# An antibody Fv against ApaG, mutation by mutation

The starting design was an antibody Fv that sat against a largely β-stranded face of the protein ApaG. Every structure and binding effect described here came from computation, not experiment.

ApaG target: MNSTTTQGVTVSVSTSYLSEYSSPNQEHFVFAYRIDIRNHSEYTVKLLRRHWHIYDANGVVREVEGEGVVGQQPTLEPGDAHQYVSGCNLKTGIGKMRGTYLMERVADGRTFEVEIPEFTLVVPFRLN

Starting Fv: VH: EVQLVESGGGLVQPGGSLRLSCAASGFSIGDYVIHWVRQAPGKGLEWVAYIDPSDGDISYADSVKGRFTISADTSKNTAYLQMNSLRAEDTAVYYCARSDDDSSPFKLLVYWGQGTLVTVSS VL: DIQMTQSPSSLSASVGDRVTITCRASQSIYFLLAWYQQKPGKAPKLLIYSTDILLSGVPSRFSGSRSGTDFTLTISSLQPEDFATYYCQQNFSSPQTFGQGTKVEIK

Structure prediction before any mutation:
Amino acid sequence: MNSTTTQGVTVSVSTSYLSEYSSPNQEHFVFAYRIDIRNHSEYTVKLLRRHWHIYDANGVVREVEGEGVVGQQPTLEPGDAHQYVSGCNLKTGIGKMRGTYLMERVADGRTFEVEIPEFTLVVPFRLN
Amino acid sequence: EVQLVESGGGLVQPGGSLRLSCAASGFSIGDYVIHWVRQAPGKGLEWVAYIDPSDGDISYADSVKGRFTISADTSKNTAYLQMNSLRAEDTAVYYCARSDDDSSPFKLLVYWGQGTLVTVSS
Amino acid sequence: DIQMTQSPSSLSASVGDRVTITCRASQSIYFLLAWYQQKPGKAPKLLIYSTDILLSGVPSRFSGSRSGTDFTLTISSLQPEDFATYYCQQNFSSPQTFGQGTKVEIK
């Protein structure tokens, strides 16, 4: 599990490979990631957007940007947490992801970016 | 605000055809997988089809294969379900629904329209 | 296709009761199961996905769990607004099949 804190907001990530959801012979390797976002700051913050960079070992880089996470823009009071699960496919069994969330302080509308810790995506049979 | 509005339902005789529309607002349908799900009166939910407008990936339930065609027009921000050779068992409320995002393989049905009724009866 | 066997088909309960609904997958779907609530005349509403993740705004009295291919939705203390029909859906493979539904009625 990788974890990073930005301005009092902690993002933690864990991953798993979904072998029966994958088709290695067709270059489709599917991974799930679980994310925990905890607000340790004194401010109420709202998650507005996500921005991902997805690196595949074949050298391909993809970017994904959009509103919310899993169709939601959670608002976190001080001490609150939000968890979600999503997924990513690669054409190889090896890659990584990194990115940011755009947050808004509800009281004054100021925005800031929260770092998502970089994490690797590796099929179990390639761990060595 | 994300909204999905279905239209095109109505009464049709067996063997007939209808085209359902799913007009989207608050997002671009080119960025999300769009599903059709139906519910016969007094019955449960049945997934019908999806389209990923970004790459044209399409899937159908066995019960509608060869008779139904899903499509999308990103310039009109609208998805369609062309229903041919309709049968009595196709009588249902038809919902369109949007996935959670364009990169997820999980195709969660987060946003739903209010549905449009199709009645197939002599 | 993956069959989702949901039980019971209906149940009667009183406000304050603990309610449990089960859903069994015909094969492994990992944790990729969602729960929906549907009230008469309304579209379904997603409550829980990936077994146990609540959407924002879903009351904490709702929870999900898994044991192998058996999945459970629990309402810890039933409220008047919880009388509805509940569906599970697998999100593992196409077609993303639903269970048959469980109607929760006032006793």

Antibody residues are marked HC (heavy chain) or LC (light chain) and numbered sequentially along each chain; unmarked residues belong to ApaG.

CDR-H3 supplied the heavy-chain contacts. HC Asp101 and HC Asp102 formed salt bridges with Arg50, while HC Pro105 and HC Phe106 lay against Tyr21 and Gly87. CDR-L1 and CDR-L3 met the stretch from Leu18 to Tyr21, and CDR-L2 ran past Val85 toward Gln72. Each variant was made from the incumbent, the best design so far, and compared with it.

## CDR-H3 and CDR-L2

The first variant combined HC Asp100His, HC Phe106Tyr and LC Ile53Trp. The aspartate had rested on Val70, the phenylalanine on Leu18, Tyr21, Ser86 and Gly87, and the isoleucine on Gln83 and Val85. Were these adopted, the prediction ran, ApaG would be held far more weakly. No reliable pose emerged. All three side chains grew, so crowding was plausible, but none could be singled out.

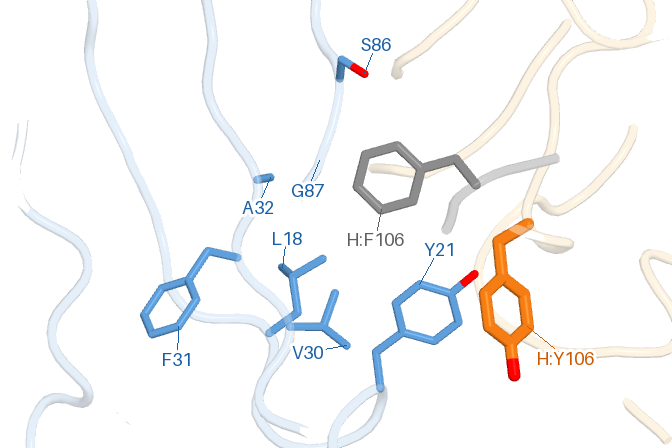
HC Phe106Tyr laid onto the earlier pose near Leu18, Tyr21, Ser86 and Gly87, with the old side chain gray, the new one orange and target residues blue. The close-ups each come from a single predicted structure, whose polar contacts are dashed; a bond that most other predictions lack is treated as absent in the text.

Next came HC Ser103Met and LC Leu55Met, at residues that had touched Val64 and Gln72, respectively. The sequence containing both was predicted to bind more tightly and became the incumbent. HC Met103 reached Trp52 and Ile54 as well as Val64, whereas LC Met55 simply kept Gln72. A long, flexible side chain covering a hydrophobic patch beyond serine's reach seemed the likelier explanation, although the mutations were not tested separately.

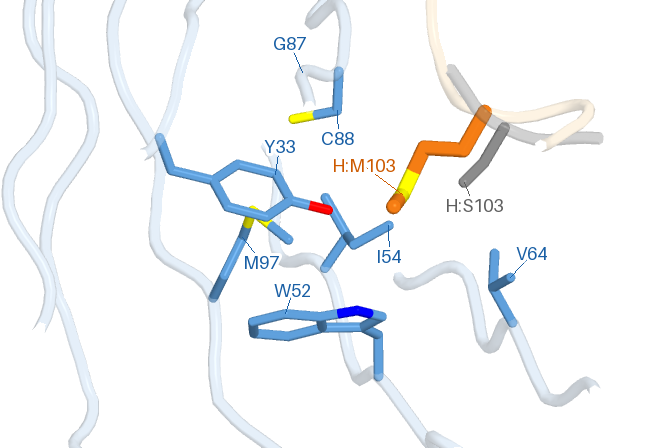
HC Ser103Met beside Trp52, Ile54 and Val64.

HC Phe106Leu was then paired with LC Ile53Tyr. In the incumbent, the phenylalanine lay on Leu18, Tyr21 and Ser86, and the isoleucine on Val85. The computed verdict was strongly detrimental. HC Leu106 retained only Ser86. LC Tyr53 spread over Gln83, Tyr84 and Val85, but LC Tyr49 lost its hydrogen bond to the Val85 backbone. Losing the ring against Leu18 and Tyr21 may have cost more than the added surface returned.

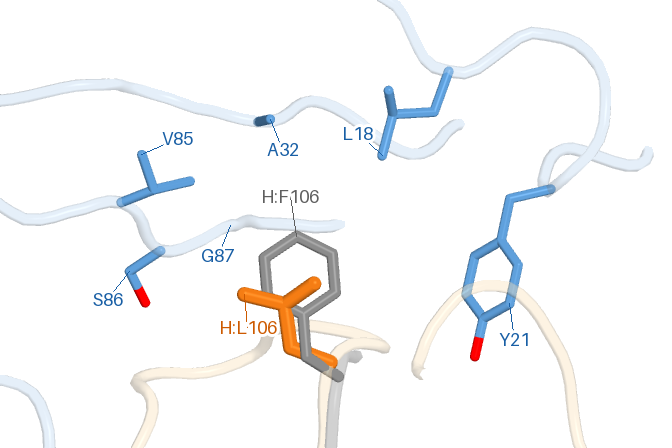
HC Phe106Leu with Leu18, Tyr21 and Ser86.

Another variant carried HC Asp100Pro, HC Pro105Val and LC Phe31Leu. The aspartate had touched Val70 and the phenylalanine Leu18; the proline had contacted Tyr21, Val30 and Gly87, with a backbone hydrogen bond to Tyr21. With these in place, ApaG was expected to be held more weakly. HC Pro100 added Gly71, but HC Val105 kept only its Tyr21 interactions, and LC Leu31 left Leu18 and merely grazed Arg34. Thinner packing at those two sites was a possible cause.

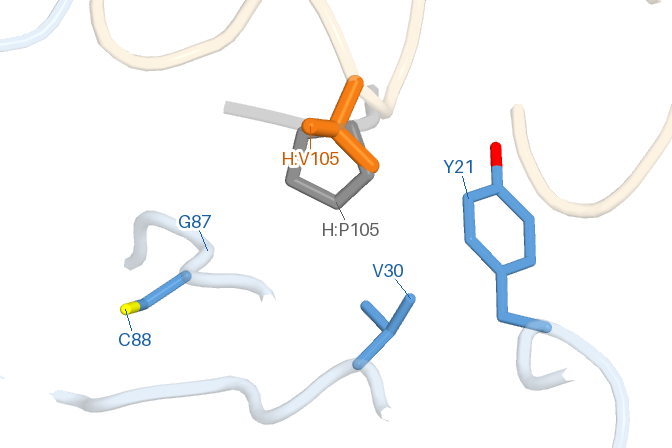
HC Pro105Val near Tyr21, Val30 and Gly87.

## Around Tyr21 and Val85

HC Pro105Ile, made alone, replaced the same proline against Tyr21, Val30 and Gly87. This sequence was predicted to bind more tightly and took over as incumbent. The isoleucine gave up Val30 but preserved the Tyr21 hydrogen bond and extended along Gly87, Cys88 and Asn89. A longer aliphatic side chain apparently fitted that strand better, and HC Asp102 also gained a backbone hydrogen bond to Ser86.

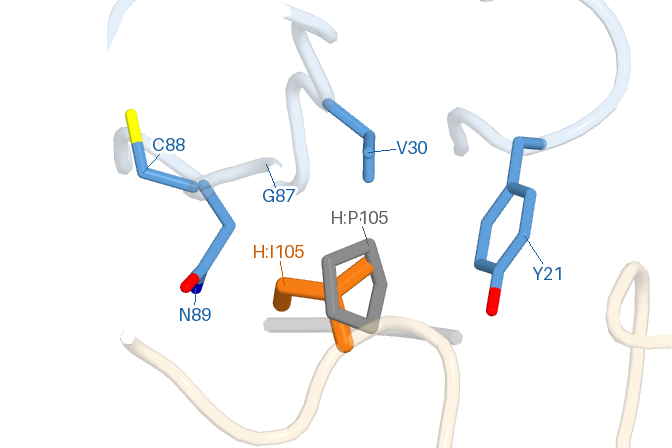
HC Pro105Ile beside Tyr21, Gly87, Cys88 and Asn89.

LC Tyr30Leu, LC Ser50Thr and LC Asn91Ser followed together. The tyrosine had lain on Leu18 and Glu20, hydrogen-bonding to Ser19 and the Glu20 backbone. The serine had touched Val85, and the asparagine's backbone had bonded to Tyr21. In the calculation the set proved inconsequential, and the incumbent stayed. Of these interactions, only the tyrosine's hydrogen bonds disappeared, suggesting that they were worth little or were offset by new heavy-chain packing on Ile54 and Val85.

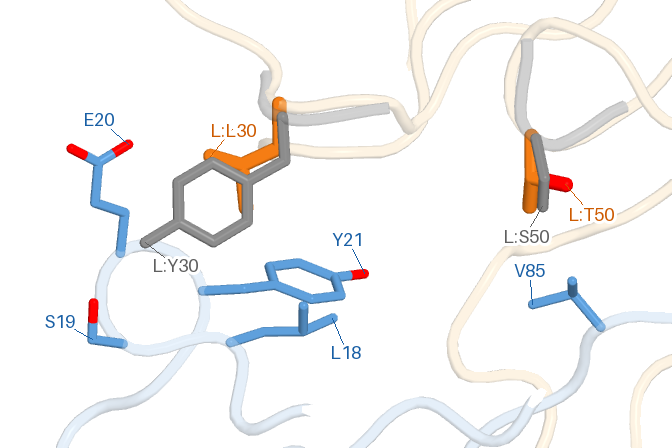
LC Tyr30Leu and LC Ser50Thr with Leu18, Ser19, Glu20 and Val85.

LC Leu32Phe enlarged a residue that sat against Tyr21. Had it been adopted, the modelled hold on ApaG would have been about the same. The new ring touched both Leu18 and Tyr21, while HC Phe106 lost those very contacts. The two rings seemed to compete for one surface, and the leucine remained.

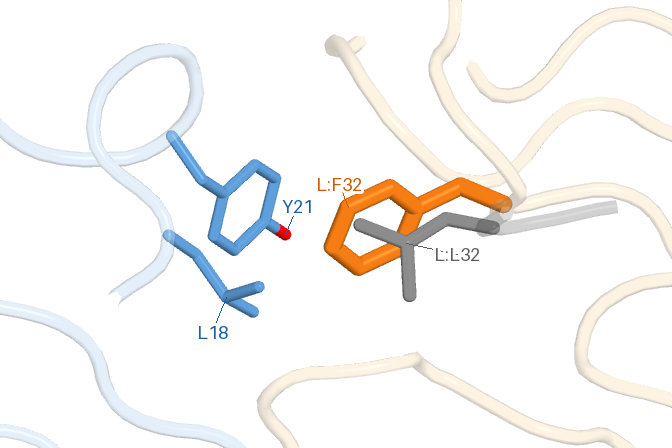
LC Leu32Phe next to Leu18 and Tyr21.

HC Ile105Tyr put an aromatic ring where isoleucine had bonded to Tyr21 through its backbone and lined Gly87, Cys88 and Asn89. The tyrosine sequence was predicted to bind more loosely. It gained Val30 and a hydrogen bond to His28, but lost Gly87, Cys88 and the backbone bond. The ring was probably too bulky to lie along the strand.

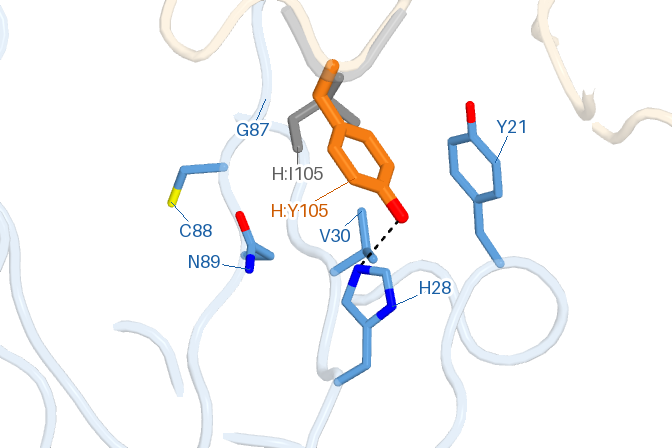
HC Ile105Tyr among Tyr21, His28, Val30 and Asn89.

LC Ser28Val changed a residue that only brushed Glu20. The predicted effect was detrimental. The valine found no stable contact, and nearby LC Tyr30 lost its Leu18 packing and a hydrogen bond to Ser19. A branched hydrophobic group at this polar edge may have unsettled CDR-L1.

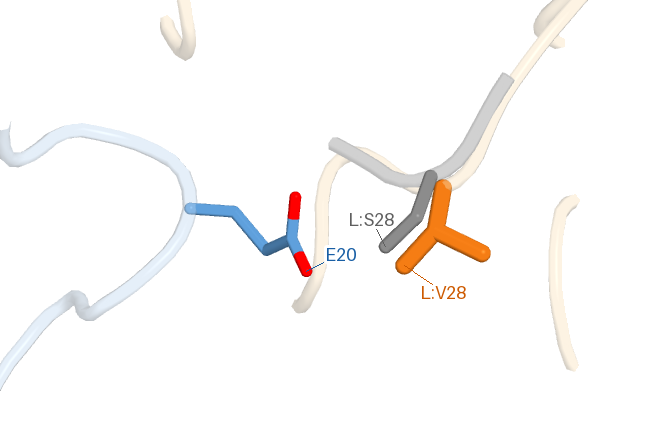
LC Ser28Val near Glu20.

LC Asn91Tyr replaced the asparagine whose backbone bonded to Tyr21. With this mutation, ApaG was expected to be held far more tightly, and the variant became the incumbent. Yet the tyrosine scarcely touched Tyr21. The gains lay in CDR-H3: HC Asp101 formed hydrogen bonds to Ser86 and the Gly87 backbone, and HC Met103 packed against Ile54, although HC Asp102 lost a bond to Ser86. The ring may have braced that loop, but its own target contacts did not explain the result.

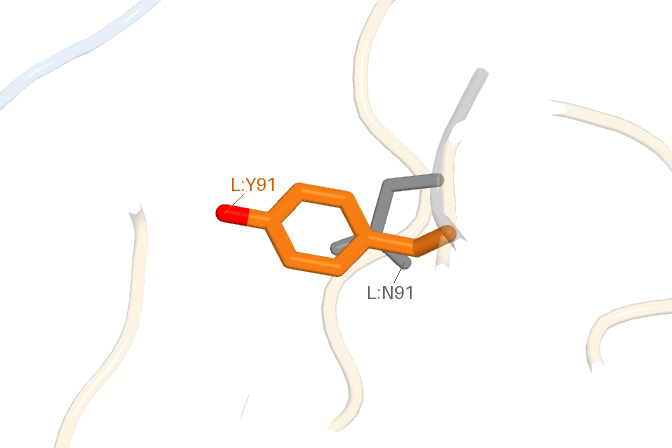
LC Asn91Tyr, with no target residue close enough to be drawn.

LC Tyr49Asn removed a framework ring that covered Val70, Tyr84 and Val85 and hydrogen-bonded to the Val85 backbone. The resulting sequence was predicted to bind about as tightly, and it was not carried forward. The asparagine made no lasting contact, and the salt bridge from LC Asp52 to Arg34 vanished too. The contacts left this tolerance unexplained; evidently a well-connected residue need not be an essential one.

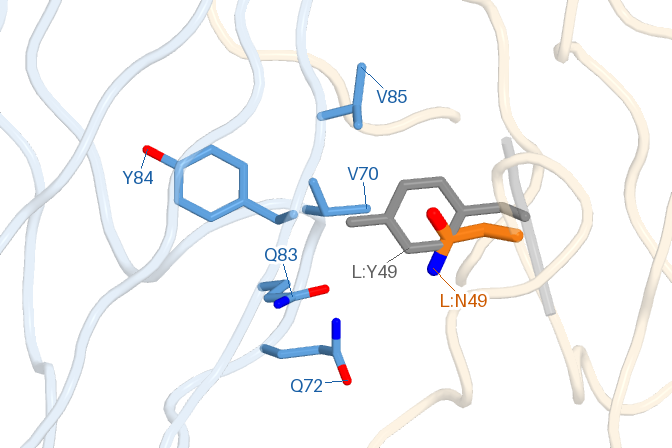
LC Tyr49Asn with Val70, Tyr84 and Val85.

## CDR-H3 and the light-chain rim

HC Ile105Val came with LC Ser28Asp and LC Leu32Arg. The isoleucine had spanned Tyr21 and Gly87 to Asn89, the serine had skimmed Glu20, and the leucine had rested on Tyr21. The computed verdict was heavily detrimental. HC Val105 lost Tyr21 and Asn89, LC Asp28 made no steady contact, and HC Asp101 lost both hydrogen bonds, though LC Arg32 still touched Tyr21. A shorter side chain at HC 105 and a negative charge near Glu20 were both suspects.

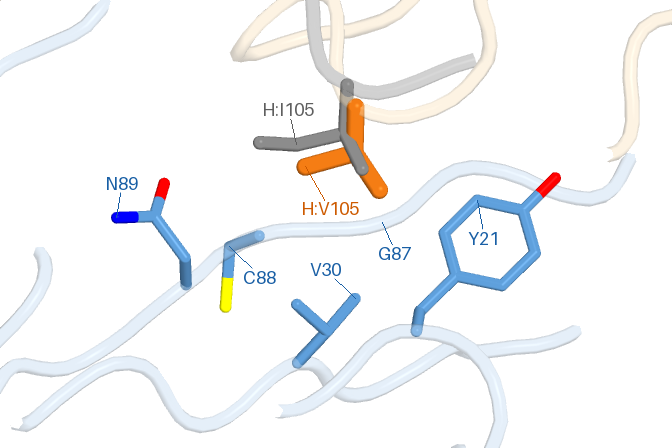
HC Ile105Val near Tyr21, Val30, Gly87, Cys88 and Asn89.

HC Asp100Pro returned, now with HC Met103Asn and LC Tyr30Ser. The aspartate had contacted Val70 and Gly71, the methionine Trp52, Ile54, Val64 and Cys88, and the tyrosine Leu18 through Glu20. Adopting the three was predicted to leave ApaG held far more weakly. HC Asn103 traded its hydrophobic contacts for a hydrogen bond to Tyr33, LC Ser30 hardly reached Glu20, and HC Pro100 kept only Val70. Uncovering two nonpolar patches probably contributed, as may the renewed loss of the HC Asp101 bonds.

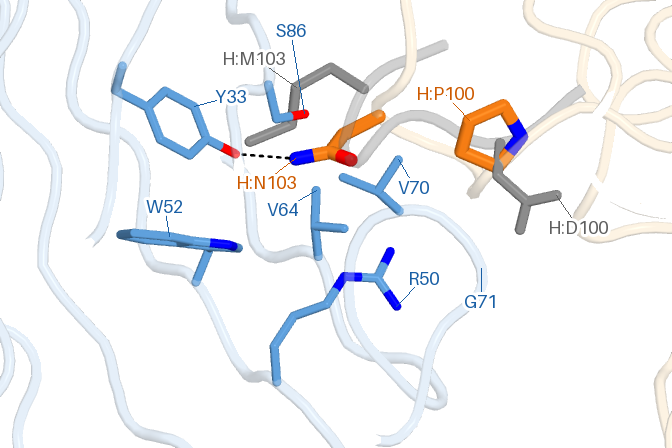
HC Met103Asn and HC Asp100Pro with Tyr33, Trp52, Val64, Val70 and Gly71.

HC Asp101Ser, HC Phe106Leu and HC Val110Pro all fell within CDR-H3. The aspartate had bonded to Ser86 and Gly87, the phenylalanine had contacted Leu18, Tyr21, Ala32, Ser86 and Gly87, and the valine had lightly touched Val70 and Gly71. This sequence was predicted to bind far more loosely, and it gave no trustworthy pose. Removing a polar anchor and a ring while restricting the backbone could have disrupted the loop, but the effects were inseparable.

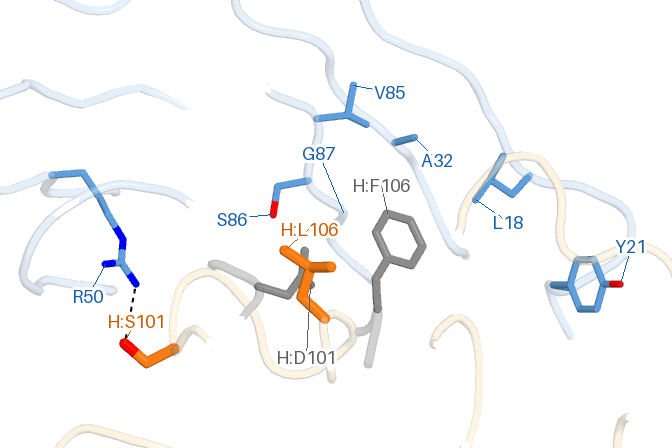
HC Phe106Leu and HC Asp101Ser with Leu18, Tyr21, Arg50, Ser86 and Gly87.

HC Ile105Leu was combined with LC Tyr30Ile and LC Ser56Val. The isoleucine had joined Tyr21 to the Gly87 strand, the tyrosine had packed and hydrogen-bonded along Leu18 to Glu20, and the serine's backbone had bonded to Gln72. The predicted effect was beneficial, making this the incumbent. HC Leu105 kept the backbone bond and the strand contacts, and LC Ile30 kept Leu18 and Glu20. LC Val56 retained its bond and added packing on Gln72 and Pro74, while LC Ser28 gained a hydrogen bond to Glu20. These additions may have outweighed losses such as the tyrosine's hydrogen bonds, though no mutation was isolated.

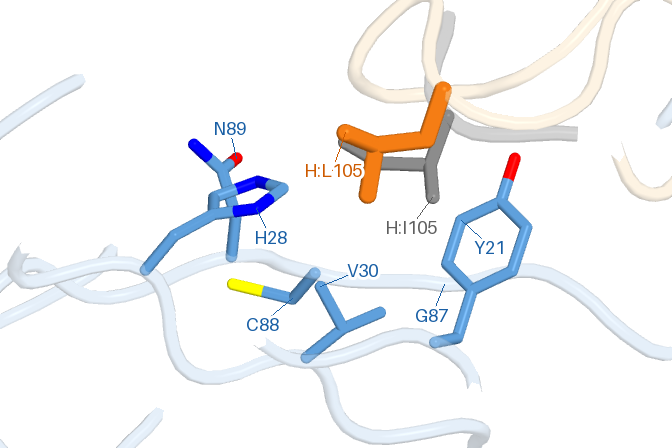
HC Ile105Leu beside Tyr21, Gly87, Cys88 and Asn89.

## The interface as a whole

That variant was the best overall, with a confidently modelled interface and far stronger predicted binding than the start. It carried HC Ser103Met, HC Pro105Leu, LC Tyr30Ile, LC Leu55Met, LC Ser56Val and LC Asn91Tyr.

Final Fv: VH: EVQLVESGGGLVQPGGSLRLSCAASGFSIGDYVIHWVRQAPGKGLEWVAYIDPSDGDISYADSVKGRFTISADTSKNTAYLQMNSLRAEDTAVYYCARSDDDMSLFKLLVYWGQGTLVTVSS VL: DIQMTQSPSSLSASVGDRVTITCRASQSIIFLLAWYQQKPGKAPKLLIYSTDILMVGVPSRFSGSRSGTDFTLTISSLQPEDFATYYCQQYFSSPQTFGQGTKVEIK

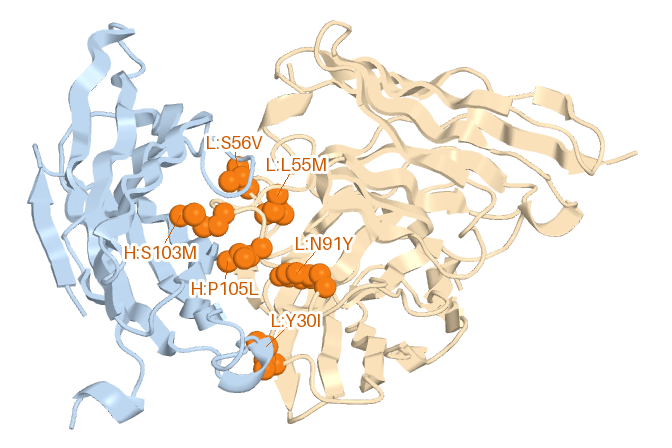
The final complex, with ApaG pale blue, the Fv pale orange and side chains that differ from the start as orange spheres.

The predictions favored an interface carried by CDR-H3: methionine at HC 103 on the patch around Ile54 and Val64, isoleucine or leucine at HC 105 along Gly87 to Asn89, and phenylalanine at HC 106 against Leu18 and Tyr21. Aspartates at HC 101 and HC 102 supplied polar links to Ser86 and Arg50. In the light chain, they favored tyrosine at LC 91, probably as indirect support, a sizeable hydrophobic residue at LC 30, serine at LC 28 and, less certainly, valine at LC 56.

They argued against tyrosine at HC 105 and valine at LC 28, each tested alone. More tentatively, because the mutations came in groups, they discouraged replacing HC Phe106, HC Asp100 or LC Ile53, putting valine at HC 105, and placing small polar residues at HC 103 or LC 30.